The target is a replication associated protein from Staphylococcus haemolyticus, or possibly one domain of it. The binder, an antibody Fv, sits on a mostly helical site that mixes hydrophobic and charged side chains and extends into neighboring loops. All structures and binding outcomes here are computed, not measured.

Target sequence: MKSVKEISEELEVSKQTVFNNIKRLNIETVKQDNTSFIKNDVDVEKIIQRVIRNKKKYGFESANVSSEKVKTDNKKKRI

Starting design: VH: QVQLVQSGGGVVQPGRSLKLSCLASGYTIGDYSMNWVKQRPGRGLEWIGRIAAGDDTIHYNQDFKDRFTISRDKSKNTLYLQMNSLRPEDTAVYYCARSELISLADWGQGTLVTVSS VL: DIQMTQSPSTLSASVGDRVTITCKASENIIIYLSWYQQKPGKAPKLLIYGASFLETGVPSRFSGSGSGTDFTLTISSLQPDDFATYYCGQSLNLPITFGQGTKVEVK

The predicted pose of the binder on its target:
Amino acid sequence: MKSVKEISEELEVSKQTVFNNIKRLNIETVKQDNTSFIKNDVDVEKIIQRVIRNKKKYGFESANVSSEKVKTDNKKKRI
Amino acid sequence: QVQLVQSGGGVVQPGRSLKLSCLASGYTIGDYSMNWVKQRPGRGLEWIGRIAAGDDTIHYNQDFKDRFTISRDKSKNTLYLQMNSLRPEDTAVYYCARSELISLADWGQGTLVTVSS
Amino acid sequence: DIQMTQSPSTLSASVGDRVTITCKASENIIIYLSWYQQKPGKAPKLLIYGASFLETGVPSRFSGSGSGTDFTLTISSLQPDDFATYYCGQSLNLPITFGQGTKVEVK
């Protein structure tokens, strides 16, 4: 059983990104102590594959970090 | 273009210290988890540790935790490995590597450290 | 720690051969598996990540498959540039661990 938090950290994306992919795949989650889990490995595999495909498509966005400083620097480069 | 350029190696006697550097270009070093990997001559790869993107949490392979320290200077876009109390078995090429998508996607050229009396 | 075991340790092959290297994990690692190529005096180079995703710039003759504990790297038609040592590595659990390597050499 893998948590959404663990998957997000391992893929270096936000938890919201992982949740969006879970929703798109119609995968069920189990909630324990304020943490969402994926029950089986097949579903974890599907989530990882979809997140990877989407992240490669938008590969110029940096790893998912919560720092406002990092996000500001990325926007400066685009201008 | 992502590049990792390493420096700081050399020949030292047992018990001495070395600090290795890994200069990143083409990205901001704090945005990705960064790793150190050891390869003894003619041998396989051994992960030393990782400094995480964002909060700089550090995880070490237990074999290195008491003697090696990972750090990062974001103002210089540089990753460091401080190696203390060096032993002959620490003789190896040391690589820095950037994590991306559950893999070690980008590697520095390697730095040779030789520990001999 | 998760042990990664590669087979074979050494493989002799000719240009044009189909080459298959296997990697077995001591625990279920789902698809947290990568393949790396290394030539003497050079750094490892990522080939495959997530068990089956081809890294940018890697020739399409390389492919990866598997999930769980059993993984395969395939080179569909070996080229002169492909003589090297190959490593699998898992990133599900820390410490990150690698297979012992497979040397692909000229027959």

Numbering is sequential along each chain. At the start, the light chain lies along the target helix from D41 to K56, while the heavy chain meets target E10, L11, E12 and K55.

## Trial 1: light-chain L92W

Light-chain L92, in CDR-L3, only grazes target K2 and E10. The model suggests that L92W leaves affinity where it was, and the edit is not kept. Tryptophan rests against target K2 and forms a backbone hydrogen bond with it, but light-chain I30 loses target V44, which may cancel the gain.

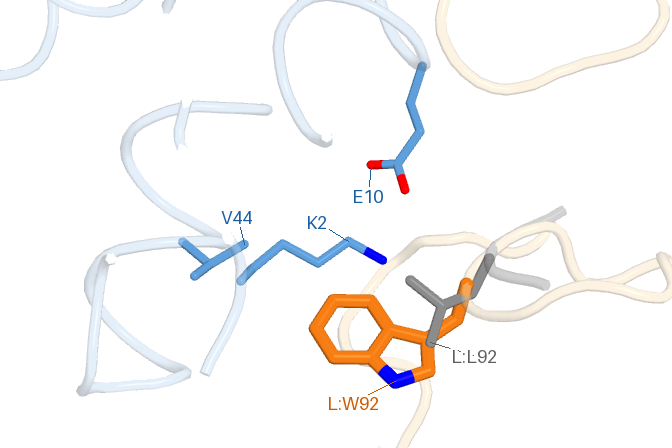
Light-chain L92W is shown with the old side chain in gray, the new one in orange, and target K2, E10 and V44 in blue. The close-ups each come from a single predicted structure, whose polar contacts are dashed; the text counts only contacts that most of the models share.

## Trial 2: light-chain G50L and F53L

In CDR-L2, light-chain G50 scarcely reaches target I52, while light-chain F53 covers target Q49, I52 and R53. Leucine at both positions tends to worsen predicted binding, so the starting design stands. Both leucines contact target I52, and light-chain L53 trades target Q49 and R53 for K56. The pose shifts, separating light-chain Y49 from target I52 and heavy-chain I102 from target L11. Added bulk or the missing ring could be responsible.

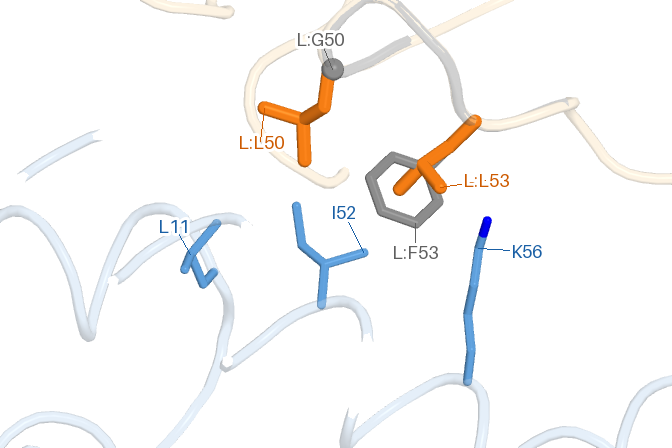
Light-chain G50L and F53L appear with target L11, I52 and K56, the old binder overlaid on the new pose.

## Trial 3: heavy-chain Y32W and light-chain F53M

Heavy-chain Y32, in CDR-H1, brushes target S62 and E12, and light-chain F53 lies across target Q49, I52 and R53. The computed verdict on the pair is unchanged binding, and neither edit is retained. Tryptophan reaches target F60, while methionine gives up target R53. In a shifted pose, heavy-chain E100 gains a salt bridge to target K56, but contacts with target L11 and D41 are lost. Gains and losses plausibly balance.

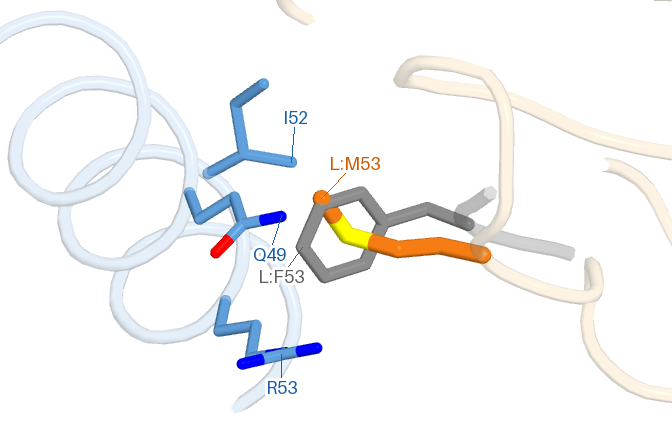
Light-chain F53M is shown beside target Q49, I52 and R53.

## Trial 4: heavy-chain D31E and light-chain Y32R

Heavy-chain D31, in CDR-H1, skims target S62 and V65. Light-chain Y32, in CDR-L1, hydrogen-bonds to target E10 and lies against both E10 and I48. The model suggests that these edits leave affinity far lower, and they are discarded. The variant cannot be placed reliably, so its contacts are unknown. Arginine may be a poor substitute for a ring beside hydrophobic target I48, though its effect is not isolated.

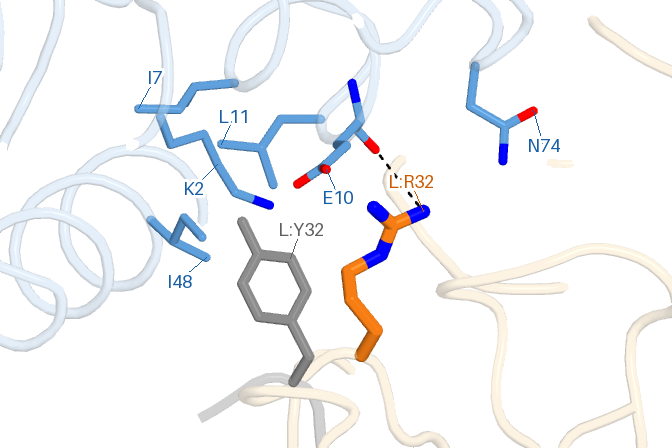
Light-chain Y32R is shown with target residues including K2, E10 and I48.

## Trial 5: light-chain Y32H and F53Y

Light-chain Y32 spans target E10 and I48, and light-chain F53 spans target Q49, I52 and R53. Consider these two ring swaps, which tend to worsen modelled binding and are dropped. Histidine keeps the hydrogen bond to target E10 but loses I48, and tyrosine loses target R53. Reduced packing at either position is a likely cause.

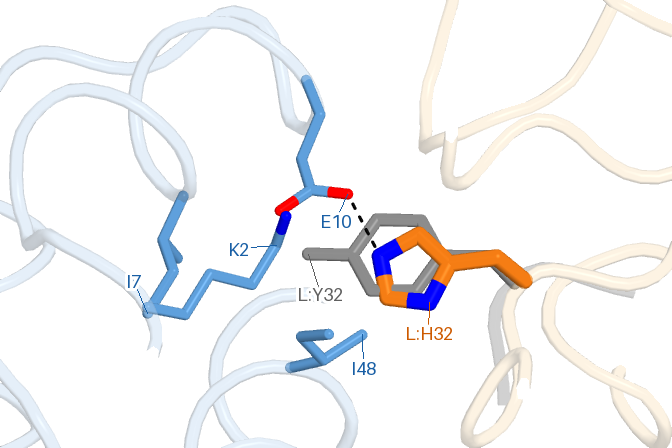
Light-chain Y32H appears among target K2, I7, E10 and I48.

## Trial 6: heavy-chain I102R and light-chain I31H

Heavy-chain I102, in CDR-H3, sits against target E10 and L11, and light-chain I31, in CDR-L1, against target E45, I48 and Q49. The predicted verdict is greatly reduced binding, so both isoleucines stay. No dependable pose emerges. Despite the nearby glutamates, one or both positions probably need compact nonpolar packing more than a charged or polar group.

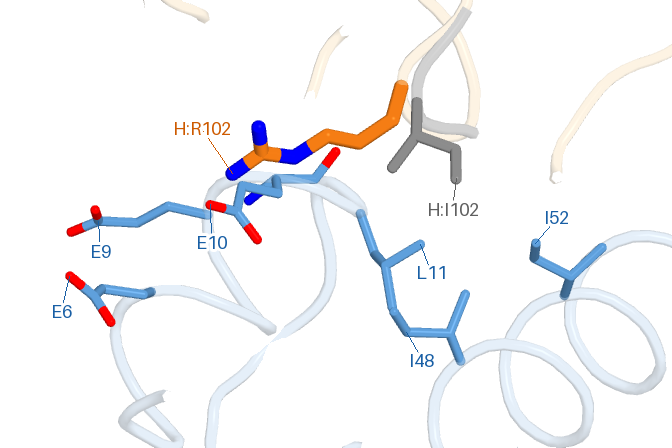
Heavy-chain I102R is overlaid on the earlier design's pose near target E9, E10, L11 and I48.

## Trial 7: heavy-chain L101Y and light-chain Y49K

Heavy-chain L101, in CDR-H3, leans on target K55, and light-chain Y49, in the framework, on target I52. The model suggests that the edits lower affinity, and neither is kept. The new tyrosine still meets target K55, but the lysine hardly reaches target I52. Uncovering that hydrophobic residue may explain the loss, although the larger ring could also contribute.

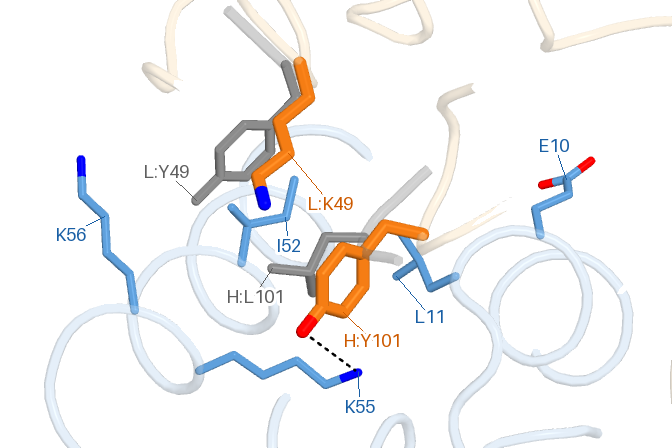
Heavy-chain L101Y and light-chain Y49K are shown near target L11, I52 and K55.

## Trial 8: heavy-chain G30N

Heavy-chain G30, in CDR-H1, has no lasting contact with the target. Consider G30N, which tends to leave predicted binding alone and is not adopted. Asparagine likewise finds no stable partner. The pose shifts and heavy-chain E100 forms a salt bridge with target K55, without evident benefit.

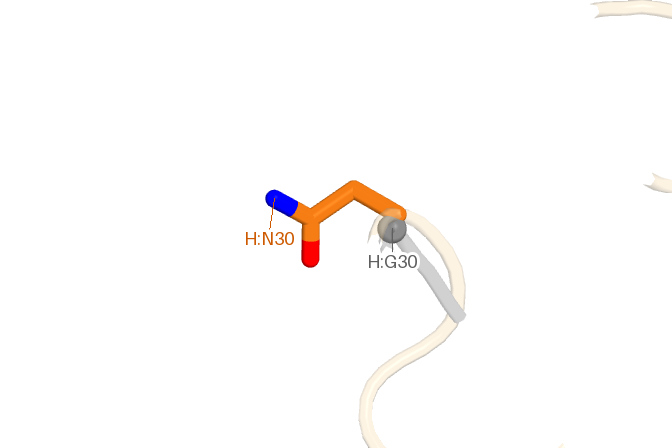
Heavy-chain G30N is shown with the old binder overlaid on the new pose and no target residue near enough to draw.

## Trial 9: heavy-chain Y32F and G54Q

Heavy-chain Y32 lightly touches target E12 and S62, while heavy-chain G54, in CDR-H2, makes no consistent contact. The computed verdict is improved binding, and this variant becomes the best design so far. Phenylalanine settles against target F60, and glutamine reaches target A63. Either may help, but tryptophan also reaches target F60 in trial 3 without a net gain, so that contact does not guarantee improvement.

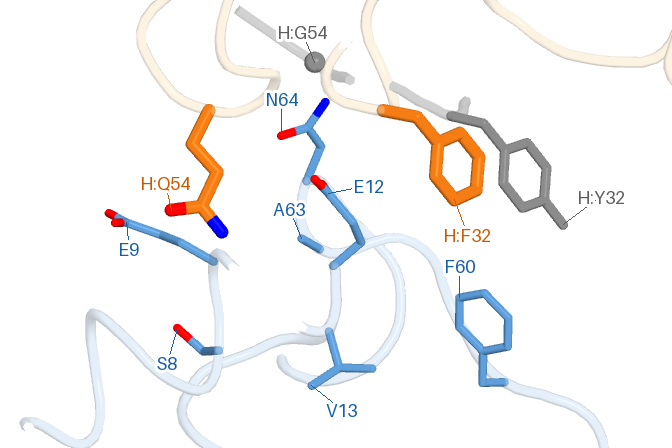
Heavy-chain Y32F and G54Q appear with target residues including E12, F60, A63 and N64.

## Trial 10: light-chain L92Y

In the best design so far, light-chain L92 rests on target K2. The model suggests that L92Y raises affinity, and the edit is carried forward. Tyrosine keeps that packing and adds a backbone hydrogen bond with target K2, while light-chain S67 gains a hydrogen bond to target E45. Tryptophan makes the same local contacts in trial 1, so tyrosine's advantage may lie in fitting without disturbing light-chain I30. The heavy chain also differs between these trials.

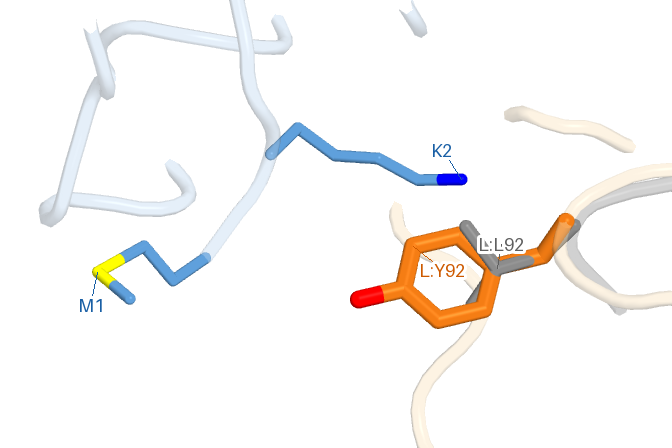
Light-chain L92Y is shown beside target M1 and K2.

## Trial 11: heavy-chain Q54N and L101G

Heavy-chain Q54 now lacks a steady partner, whereas heavy-chain L101 packs against target K55 and shares a backbone-to-backbone hydrogen bond with target L11. Shortening both tends to worsen predicted binding sharply, and the edits are rejected. Asparagine stays unengaged, and glycine only grazes target E10, L11 and E12. The pose shifts, breaking hydrogen bonds to target E10, E12 and E45. Glycine probably removes support and loosens CDR-H3, though it is not tested alone.

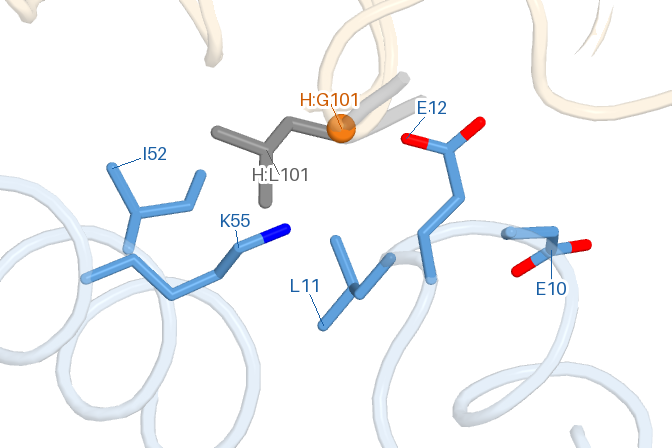
Heavy-chain L101G appears with target E10, L11, E12, I52 and K55.

## Trial 12: heavy-chain G30T

Heavy-chain G30 still makes no regular contact. The modelled verdict on G30T is unchanged binding, so glycine remains. Threonine also fails to engage the target, which, with trial 8, suggests that the position lies outside the interface.

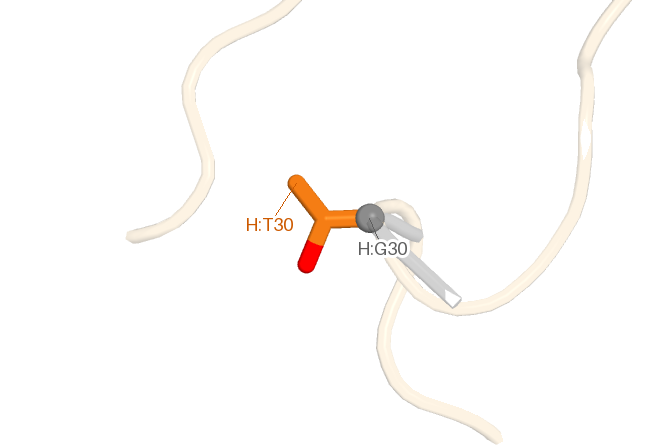
Heavy-chain G30T is shown with no target residue close enough to draw.

## Trial 13: heavy-chain S99D and L101T

In CDR-H3, heavy-chain S99 touches target E12, and heavy-chain L101 contacts target K55 and the L11 backbone. The model suggests that the pair leaves affinity higher than before, and both edits join the best design so far. Threonine hydrogen-bonds to target K55, packs against I52 and makes a backbone hydrogen bond with E12. Aspartate has little contact with target E12, and heavy-chain S33 and light-chain S67 lose their hydrogen bonds to the target, while heavy-chain Q54 gains target E9. Threonine's hydroxyl and methyl groups seem suited to this mixed surface, but the credit cannot be divided.

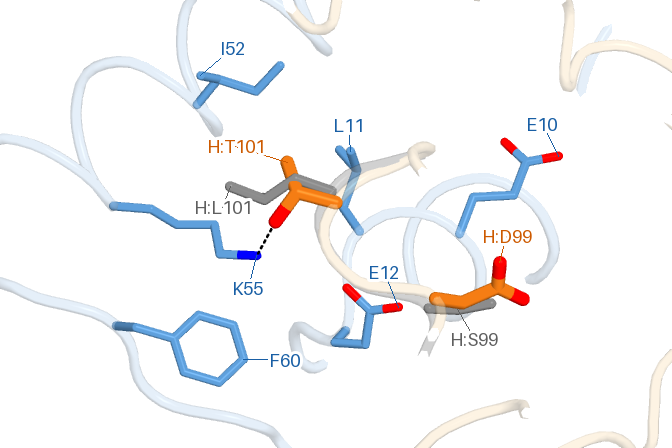
Heavy-chain S99D and L101T are shown near target E12, I52, K55 and F60.

## Trial 14: heavy-chain D31I and light-chain L54V

Heavy-chain D31 now meets target N64 through packing and a backbone hydrogen bond, and light-chain L54, in CDR-L2, has a backbone hydrogen bond with target K56. Consider these edits, which tend to leave computed binding alone and are not kept. Valine preserves its bond, as expected of a backbone interaction. Isoleucine merely brushes target V65, the pose shifts, and heavy-chain I102 loses target L11. The contacts do not explain why these losses are tolerated.

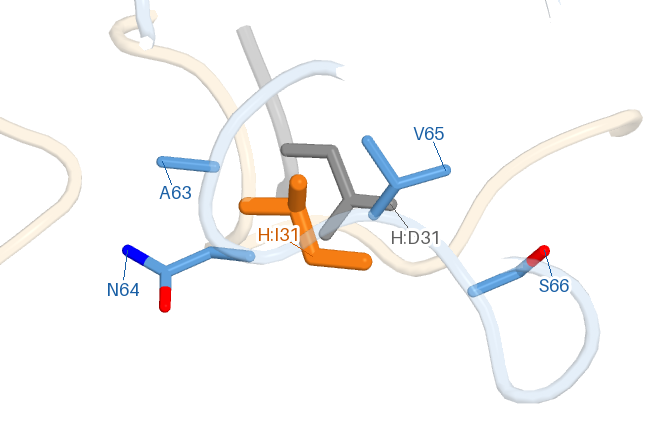
Heavy-chain D31I appears beside target A63, N64, V65 and S66.

## Trial 15: heavy-chain T101S and light-chain F53L

Heavy-chain T101 engages target E12, I52 and K55, and light-chain F53 covers target Q49, I52 and R53. The predicted verdict is much reduced binding, and both edits are discarded. The binder adopts a different pose. Leucine keeps the same partners, while serine loses the bonds to target E12 and K55, instead bonding to the backbone of target I52 and touching I52 and K56. Threonine's methyl group may help orient the loop, but light-chain F53L also accompanies the decline in trial 2 and may contribute.

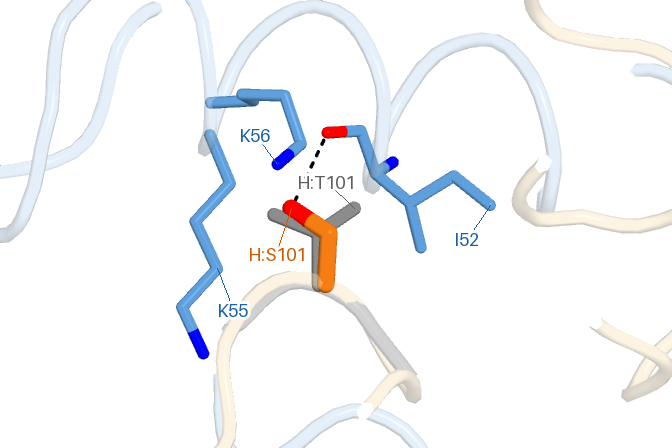
Heavy-chain T101S is shown with target I52, K55 and K56, the old binder overlaid on the new pose.

## The best design and what the predictions favor

The best design overall comes from trial 13 and carries heavy-chain Y32F, G54Q, S99D and L101T with light-chain L92Y. It is predicted to bind far better than the start, and its interface is modelled with confidence.

Final design: VH: QVQLVQSGGGVVQPGRSLKLSCLASGYTIGDFSMNWVKQRPGRGLEWIGRIAAQDDTIHYNQDFKDRFTISRDKSKNTLYLQMNSLRPEDTAVYYCARDETISLADWGQGTLVTVSS VL: DIQMTQSPSTLSASVGDRVTITCKASENIIIYLSWYQQKPGKAPKLLIYGASFLETGVPSRFSGSGSGTDFTLTISSLQPDDFATYYCGQSYNLPITFGQGTKVEVK

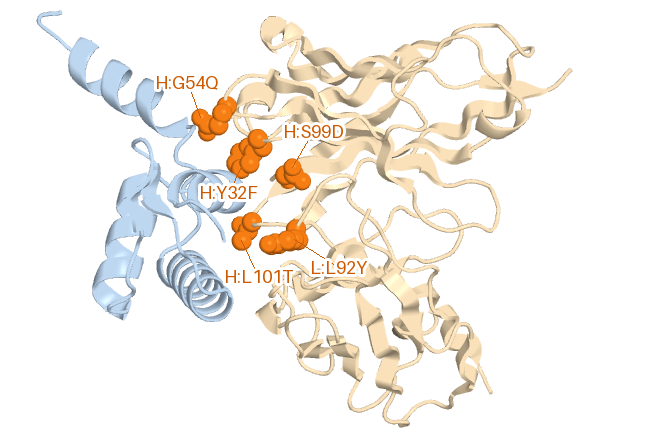
The whole final complex is shown with the target in pale blue, the binder in pale orange and the side chains that differ from the start as orange spheres.

The predictions favor nonpolar and aromatic cover along the target helix bearing V44, I48 and I52, supplied by light-chain I30, I31, Y49 and F53. Light-chain Y32 offers a ring for target I48 and a hydrogen bond for target E10, heavy-chain I102 packs against target E10 and L11, and light-chain Y92 suits target K2. Near target I52 and K55, the preferred side chain is the small, branched, hydrogen-bonding heavy-chain T101, introduced together with heavy-chain D99. Heavy-chain F32 and Q54, also favored as a pair, extend the interface to target F60, E9 and N64.

Judging from paired edits, the predictions disfavor basic residues or histidine in place of the packing side chains, even near target glutamates. They also disfavor glycine or serine at heavy-chain position 101 and leucine at light-chain positions 50 and 53, while edits at heavy-chain position 30 offer no predicted gain.